# An antibody Fv against a CdiI immunity protein domain

Our target is a CdiI immunity protein domain-containing protein from Alteromonadales.

Target sequence: MNRVEALEQIITFGGFREEAFGELVNFAFDCEVELFEVNNDILEVVLKKYLSNFISSDELEEWANFIECRDDVNYAKVEGFIYALANPELMGKITDNKIYKMLEVLSAS

Starting Fv, numbered sequentially along its heavy (H:) and light (L:) chains: VH: QVQLVQSGAEVKKPGASVKVSCKAFGYDFESQAIHWVRQAPGQGLEWVGWIIPRSGDTNYAQKFQGRVTMTRDTSISTAYMELSRLRSDDTAVYYCARPGRDNKGIEIWGQGTMVTVSS VL: DIQMTQSPSSVSASVGDRVTIACRASESNSSYRNWYQQRPGKAPQLLIYATSNLYSGVPSRFSGSGSGTDFTLTINSLQPEDFATYYCQQLISDVMTFGGGTKLEIK

Every structure and outcome here was predicted, and none was measured.

## Round 1: H:Arg101

Incorporating leucine in place of H:Arg101 was predicted to reduce affinity sharply. This CDR-H3 arginine had lain against target Tyr50, hydrogen-bonded to its backbone and formed a salt bridge with target Asp96. Leucine's side chain cannot make those polar contacts, which may be why no reliable binding pose emerged. The starting design stayed.

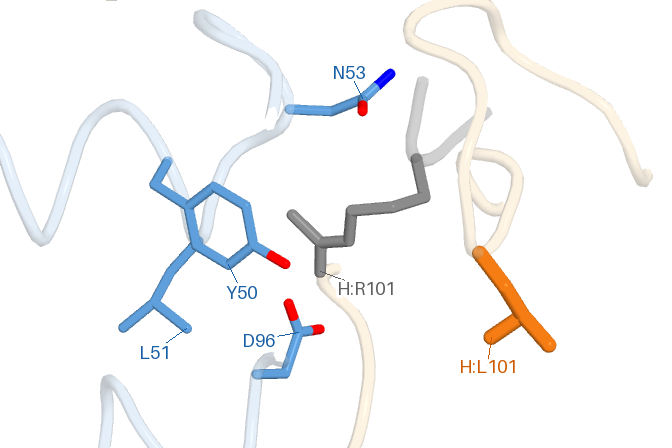
Leucine (orange) in place of H:Arg101 (gray), with target Tyr50, Asn53 and Asp96 in blue. Throughout, dashed lines are the polar contacts of just the one model drawn; the discussion ignores those that don't recur across predictions.

## Round 2: H:Pro99 and L:Val95

Next came methionine in place of H:Pro99 and threonine in place of L:Val95, and predicted affinity improved. Old and new residues behaved alike: H:99, in CDR-H3, rested against target Asn53, while L:95, in CDR-L3, only grazed target Phe54. So the contacts did not explain the gain, and we cannot credit either replacement alone. Both were carried forward.

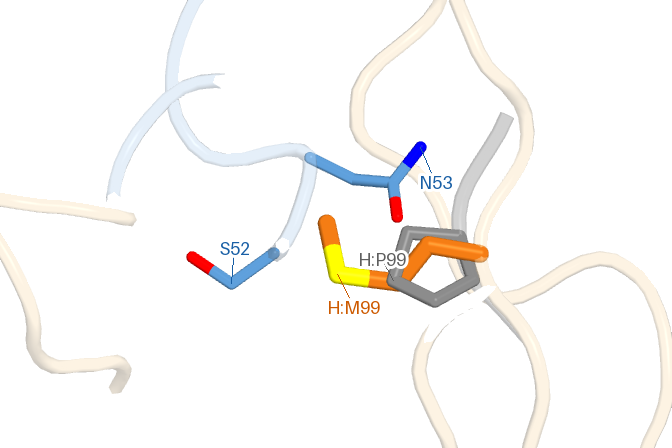
Methionine in place of H:Pro99, with target Ser52 and Asn53.

## Round 3: H:Lys104

Computationally, the binder carrying valine in place of H:Lys104 bound far less favorably than the best design so far. This CDR-H3 lysine had packed against target Phe54 and Ile55, hydrogen-bonded to the Phe54 backbone and paired with target Glu59. Valine probably lacked both the reach and the charge. The variant found no convincing pose and was dropped.

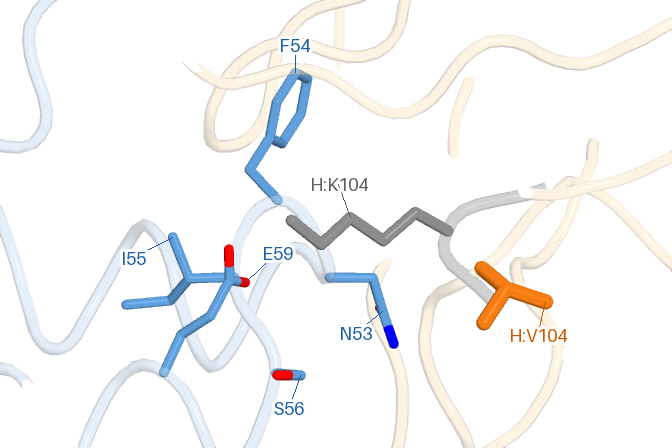
Valine in place of H:Lys104, laid onto the earlier design's pose, with target Phe54, Ile55 and Glu59.

## Round 4: H:Asp57

The prediction suggested that phenylalanine in place of H:Asp57 severely hindered recognition of the target. The aspartate, in CDR-H2, had sat against target Lys48 in a salt bridge. A bulky, neutral ring presumably left that lysine without its partner. The complex could not be modelled with confidence, and aspartate stayed.

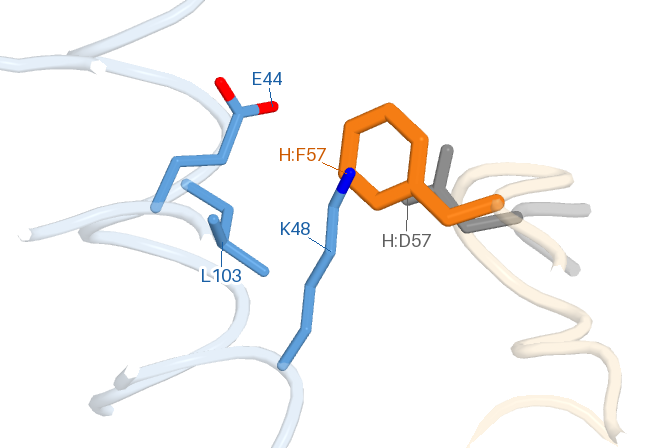
Phenylalanine in place of H:Asp57, with target Glu44, Lys48 and Leu103.

## Round 5: H:Lys104 and L:Thr95

The variant with tyrosine in place of H:Lys104 and isoleucine in place of L:Thr95 was predicted to bind far worse. It had no dependable pose, and neither replacement was kept. Threonine had only brushed target Phe54, whereas lysine had supplied the charge opposite target Glu59. Recalling round 3, we might suspect the missing lysine, though the two effects were not separated.

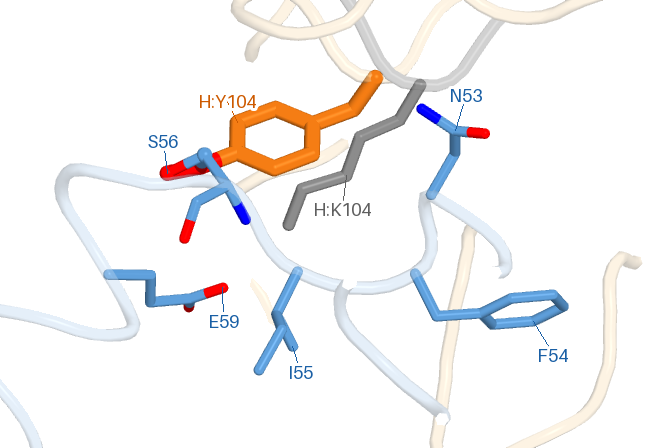
Tyrosine in place of H:Lys104, with target Phe54, Ile55 and Glu59.

## Round 6: H:Arg54 and H:Gly100

With tyrosine in place of H:Arg54 and serine in place of H:Gly100, the computed effect on affinity was detrimental. The CDR-H2 arginine had hydrogen-bonded to target Asn97, leaned on Tyr100 and formed a salt bridge with Glu104. Tyrosine packed along target Tyr100, Leu103 and Glu104 and bonded to the Glu104 backbone, but offered no charge. In CDR-H3, glycine's backbone hydrogen bond to target Asn53 gave way to a glancing contact. Either loss could have outweighed the new contacts, and the pair was dropped.

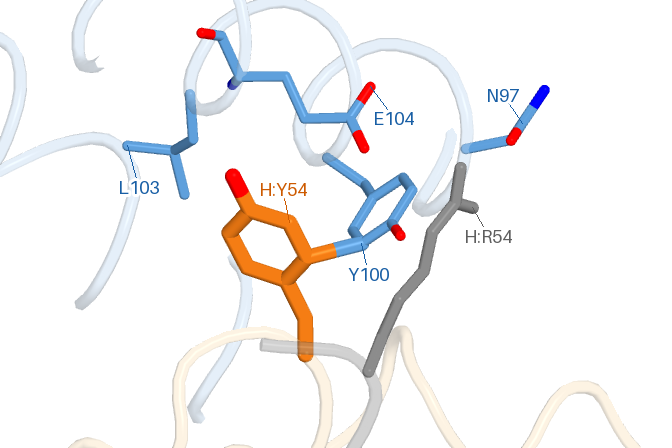
Tyrosine in place of H:Arg54, with target Asn97, Tyr100, Leu103 and Glu104.

## Round 7: H:Arg101

Putting tyrosine in place of H:Arg101 was predicted to lower affinity greatly. In the best design so far, arginine bonded to the target backbone at Tyr50 and Ile55 and paired with target Asp96. Tyrosine, like leucine, gave no trustworthy pose, suggesting that bulk could not substitute for a charged hydrogen-bond donor. Arginine stayed.

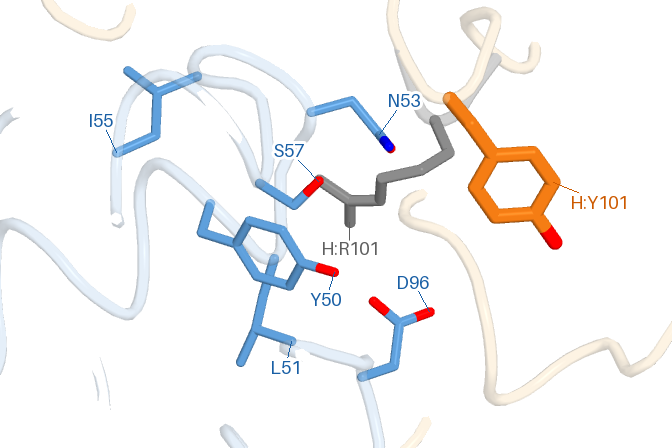
Tyrosine in place of H:Arg101, with target Tyr50, Ile55 and Asp96.

## Round 8: H:Ser31

Then came leucine in place of H:Ser31, and predicted affinity improved. The small CDR-H1 serine had hardly reached target Asp96. Leucine settled against target Tyr100, and elsewhere L:Asp94 met target Lys49. An aromatic ring offers a good surface for a nonpolar side chain, which plausibly explained the gain. This replacement was carried forward.

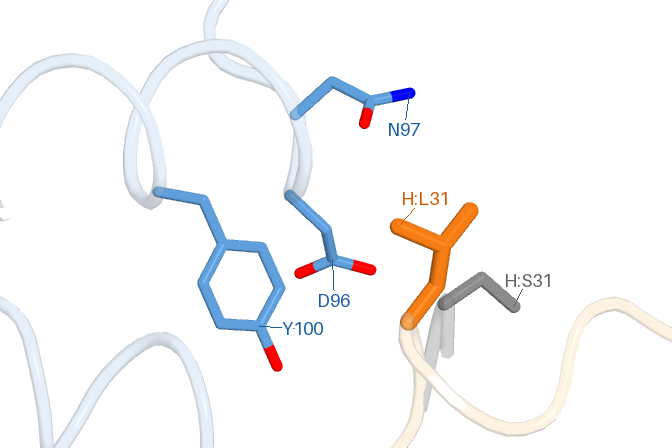
Leucine in place of H:Ser31, with target Asp96, Asn97 and Tyr100.

## Round 9: H:Arg54

Computationally, the binder with isoleucine in place of H:Arg54 bound less favorably than the best design so far. Isoleucine still touched target Tyr100, but the salt bridge to target Glu104 vanished, and H:Glu30 and H:Ile52 lost their own contacts with that tyrosine. Arginine may therefore have supported its neighbors as well as supplying charge. It was retained.

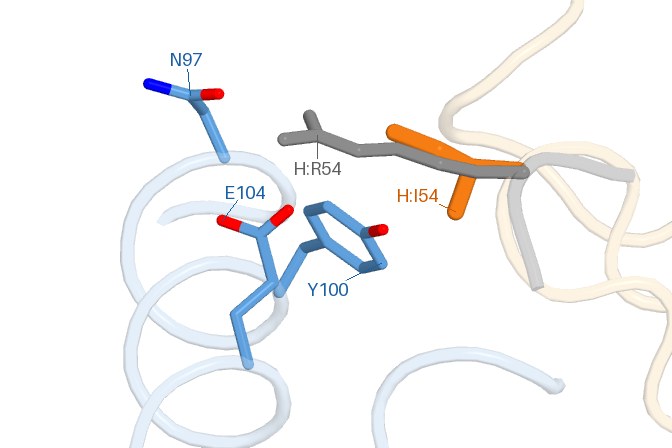
Isoleucine in place of H:Arg54, with target Asn97, Tyr100 and Glu104.

## Round 10: H:Ser55

The prediction suggested that leucine in place of H:Ser55 greatly enhanced recognition. This CDR-H2 serine had made no lasting contact. Leucine reached target Tyr100, and the backbone of H:Leu31 gained a hydrogen bond to the same residue. Enclosing that ring more fully apparently outweighed losses elsewhere, including the bond from H:Gly100 to target Asn53. This became the best design so far.

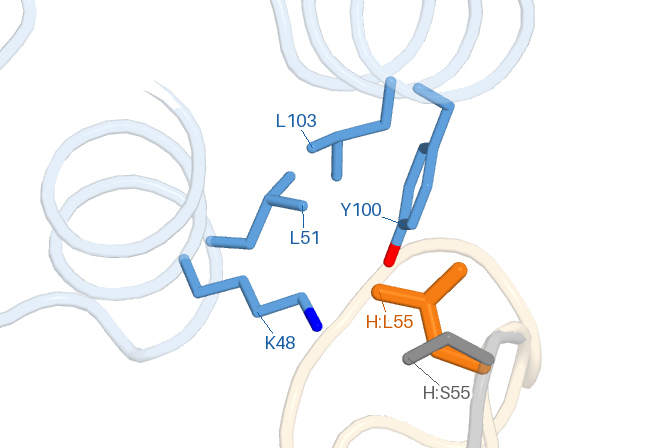
Leucine in place of H:Ser55, with target Leu51, Tyr100 and Leu103.

## Round 11: H:Ala33

The variant with lysine in place of H:Ala33 was predicted to bind far worse. Alanine, in CDR-H1, had fitted against target Ser52, where there was probably no room for a long, charged side chain. No credible pose emerged, and alanine stayed.

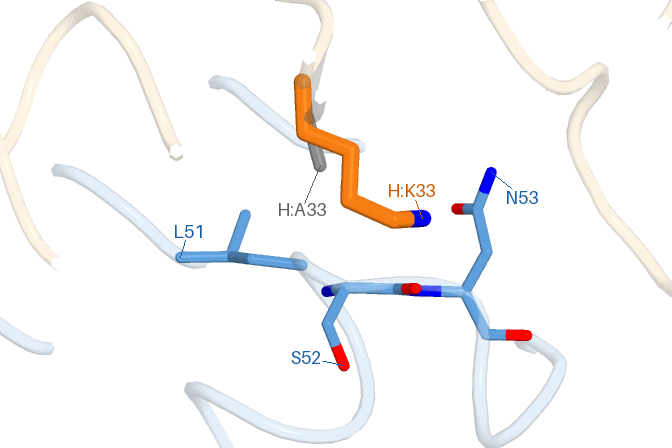
Lysine in place of H:Ala33, with target Leu51, Ser52 and Asn53.

## Round 12: H:Leu55

For tyrosine in place of H:Leu55, the computed effect on affinity was strongly detrimental. Yet tyrosine kept the contact with target Tyr100 and even reached target Leu103. What might have offset that? H:Leu31 lost its backbone hydrogen bond to target Tyr100, and L:Asn29 left target Gly15, so perhaps the larger ring shifted the fit. Leucine was retained.

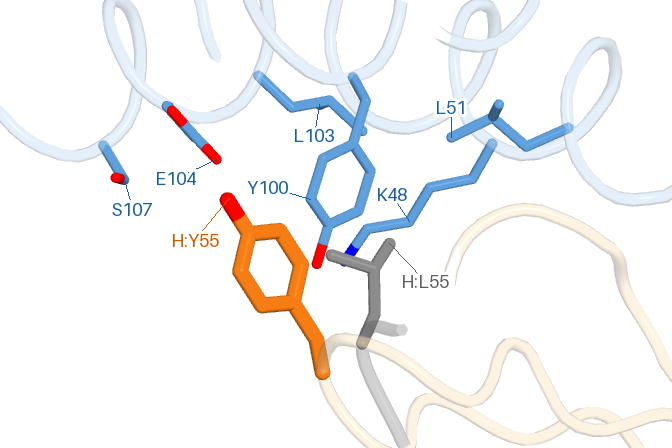
Tyrosine in place of H:Leu55, with target Lys48, Tyr100 and Leu103.

## Round 13: L:Thr95

Incorporating alanine in place of L:Thr95 was predicted to leave affinity about the same. Both side chains merely skimmed target Phe54, so there was probably little to lose by trimming this one. Threonine stayed.

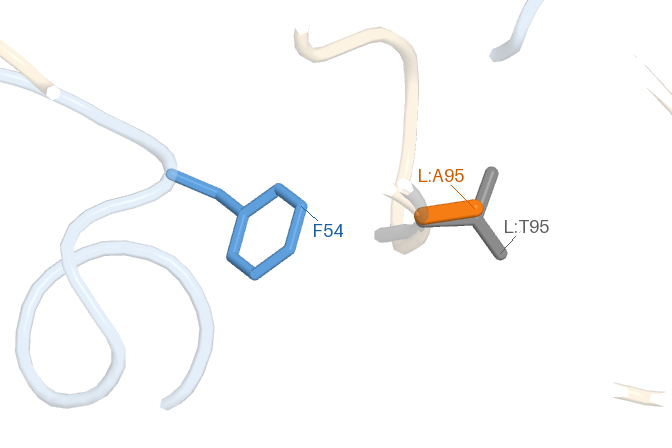
Alanine in place of L:Thr95, with target Phe54.

## Round 14: L:Glu27

Next was leucine in place of L:Glu27, and predicted affinity was roughly maintained. The CDR-L1 glutamate had scarcely met target Phe16, while leucine packed against both it and Gly15. Hydrogen bonds to target Glu18 and Ser56 appeared elsewhere, but H:Arg54 lost its salt bridge and H:Arg101 its bond to target Ile55. Gains and losses may have cancelled, and the replacement was not kept.

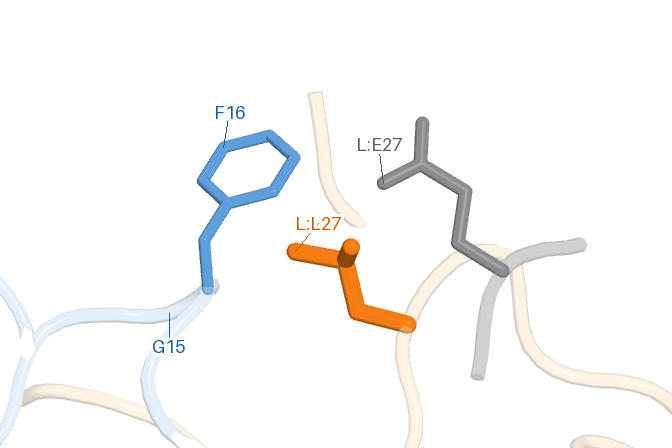
Leucine in place of L:Glu27, with target Gly15 and Phe16.

## Round 15: L:Ser93

Computationally, the binder carrying aspartate in place of L:Ser93 bound less well than the best design so far. The CDR-L3 serine had hydrogen-bonded to target Lys49 and the backbone of target Phe13. Aspartate made a salt bridge with that lysine but lost the backbone bond, and L:Asn29 came away from target Gly15 and Phe16. A hydroxyl can both donate and accept hydrogen bonds, which may have mattered more than charge. Serine stayed.

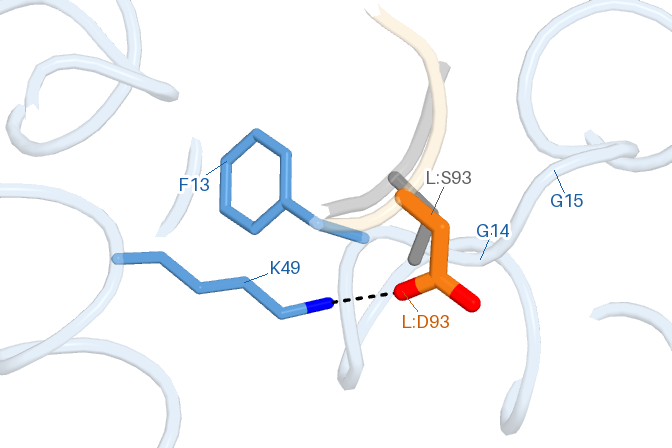
Aspartate in place of L:Ser93, with target Phe13, Gly15 and Lys49.

## Round 16: H:Met99

The prediction suggested that leucine in place of H:Met99 hindered recognition. Leucine kept the packing against target Asn53 and added a backbone hydrogen bond to it. However, H:Arg54, H:Arg101 and H:Asp102 lost contacts with target Glu104, Ile55 and Ser56, respectively. Those same losses were tolerated in round 14, so the contacts did not settle the matter, though a branched side chain may have fitted less easily than flexible methionine. Methionine was retained.

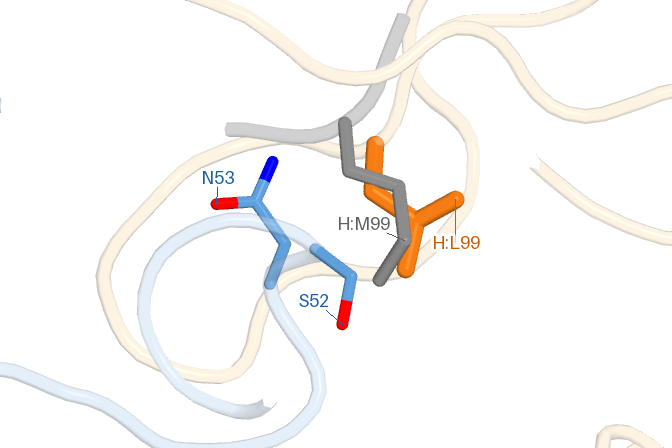
Leucine in place of H:Met99, with target Ser52 and Asn53.

## What this target wants from a binder

The best design overall came from round 10 and was predicted to bind far better than the start. It carried leucine in place of both H:Ser31 and H:Ser55, methionine in place of H:Pro99 and threonine in place of L:Val95.

Final sequence: VH: QVQLVQSGAEVKKPGASVKVSCKAFGYDFELQAIHWVRQAPGQGLEWVGWIIPRLGDTNYAQKFQGRVTMTRDTSISTAYMELSRLRSDDTAVYYCARMGRDNKGIEIWGQGTMVTVSS VL: DIQMTQSPSSVSASVGDRVTIACRASESNSSYRNWYQQRPGKAPQLLIYATSNLYSGVPSRFSGSGSGTDFTLTINSLQPEDFATYYCQQLISDTMTFGGGTKLEIK

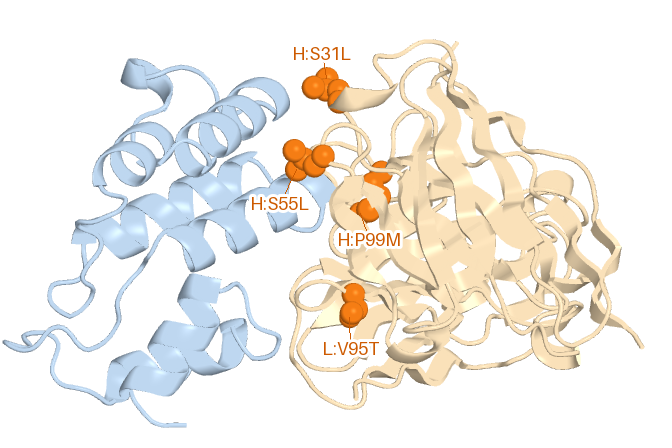
The whole final complex, with the target pale blue, the binder pale orange and the side chains that differ from the start as orange spheres.

So what should we take away? First, the predictions favored matched charges: H:Arg101 opposite target Asp96, H:Lys104 opposite Glu59, H:Asp57 opposite Lys48 and, less decisively, H:Arg54 opposite Glu104. Second, they favored medium-sized nonpolar side chains around target Tyr100, namely leucine at H:31 and especially H:55. They also preferred a small residue at H:33, methionine over leucine at H:99 and serine over aspartate at L:93. H:His35, H:Trp50 and L:Leu91 surrounded target Phe54 but were never varied, while L:27 and L:95 showed some tolerance.

The predictions argued against stripping those charges, crowding H:33 or enlarging H:55 to tyrosine. And a new contact was no guarantee of progress, because several variants gained one, gave up others and were predicted to bind worse.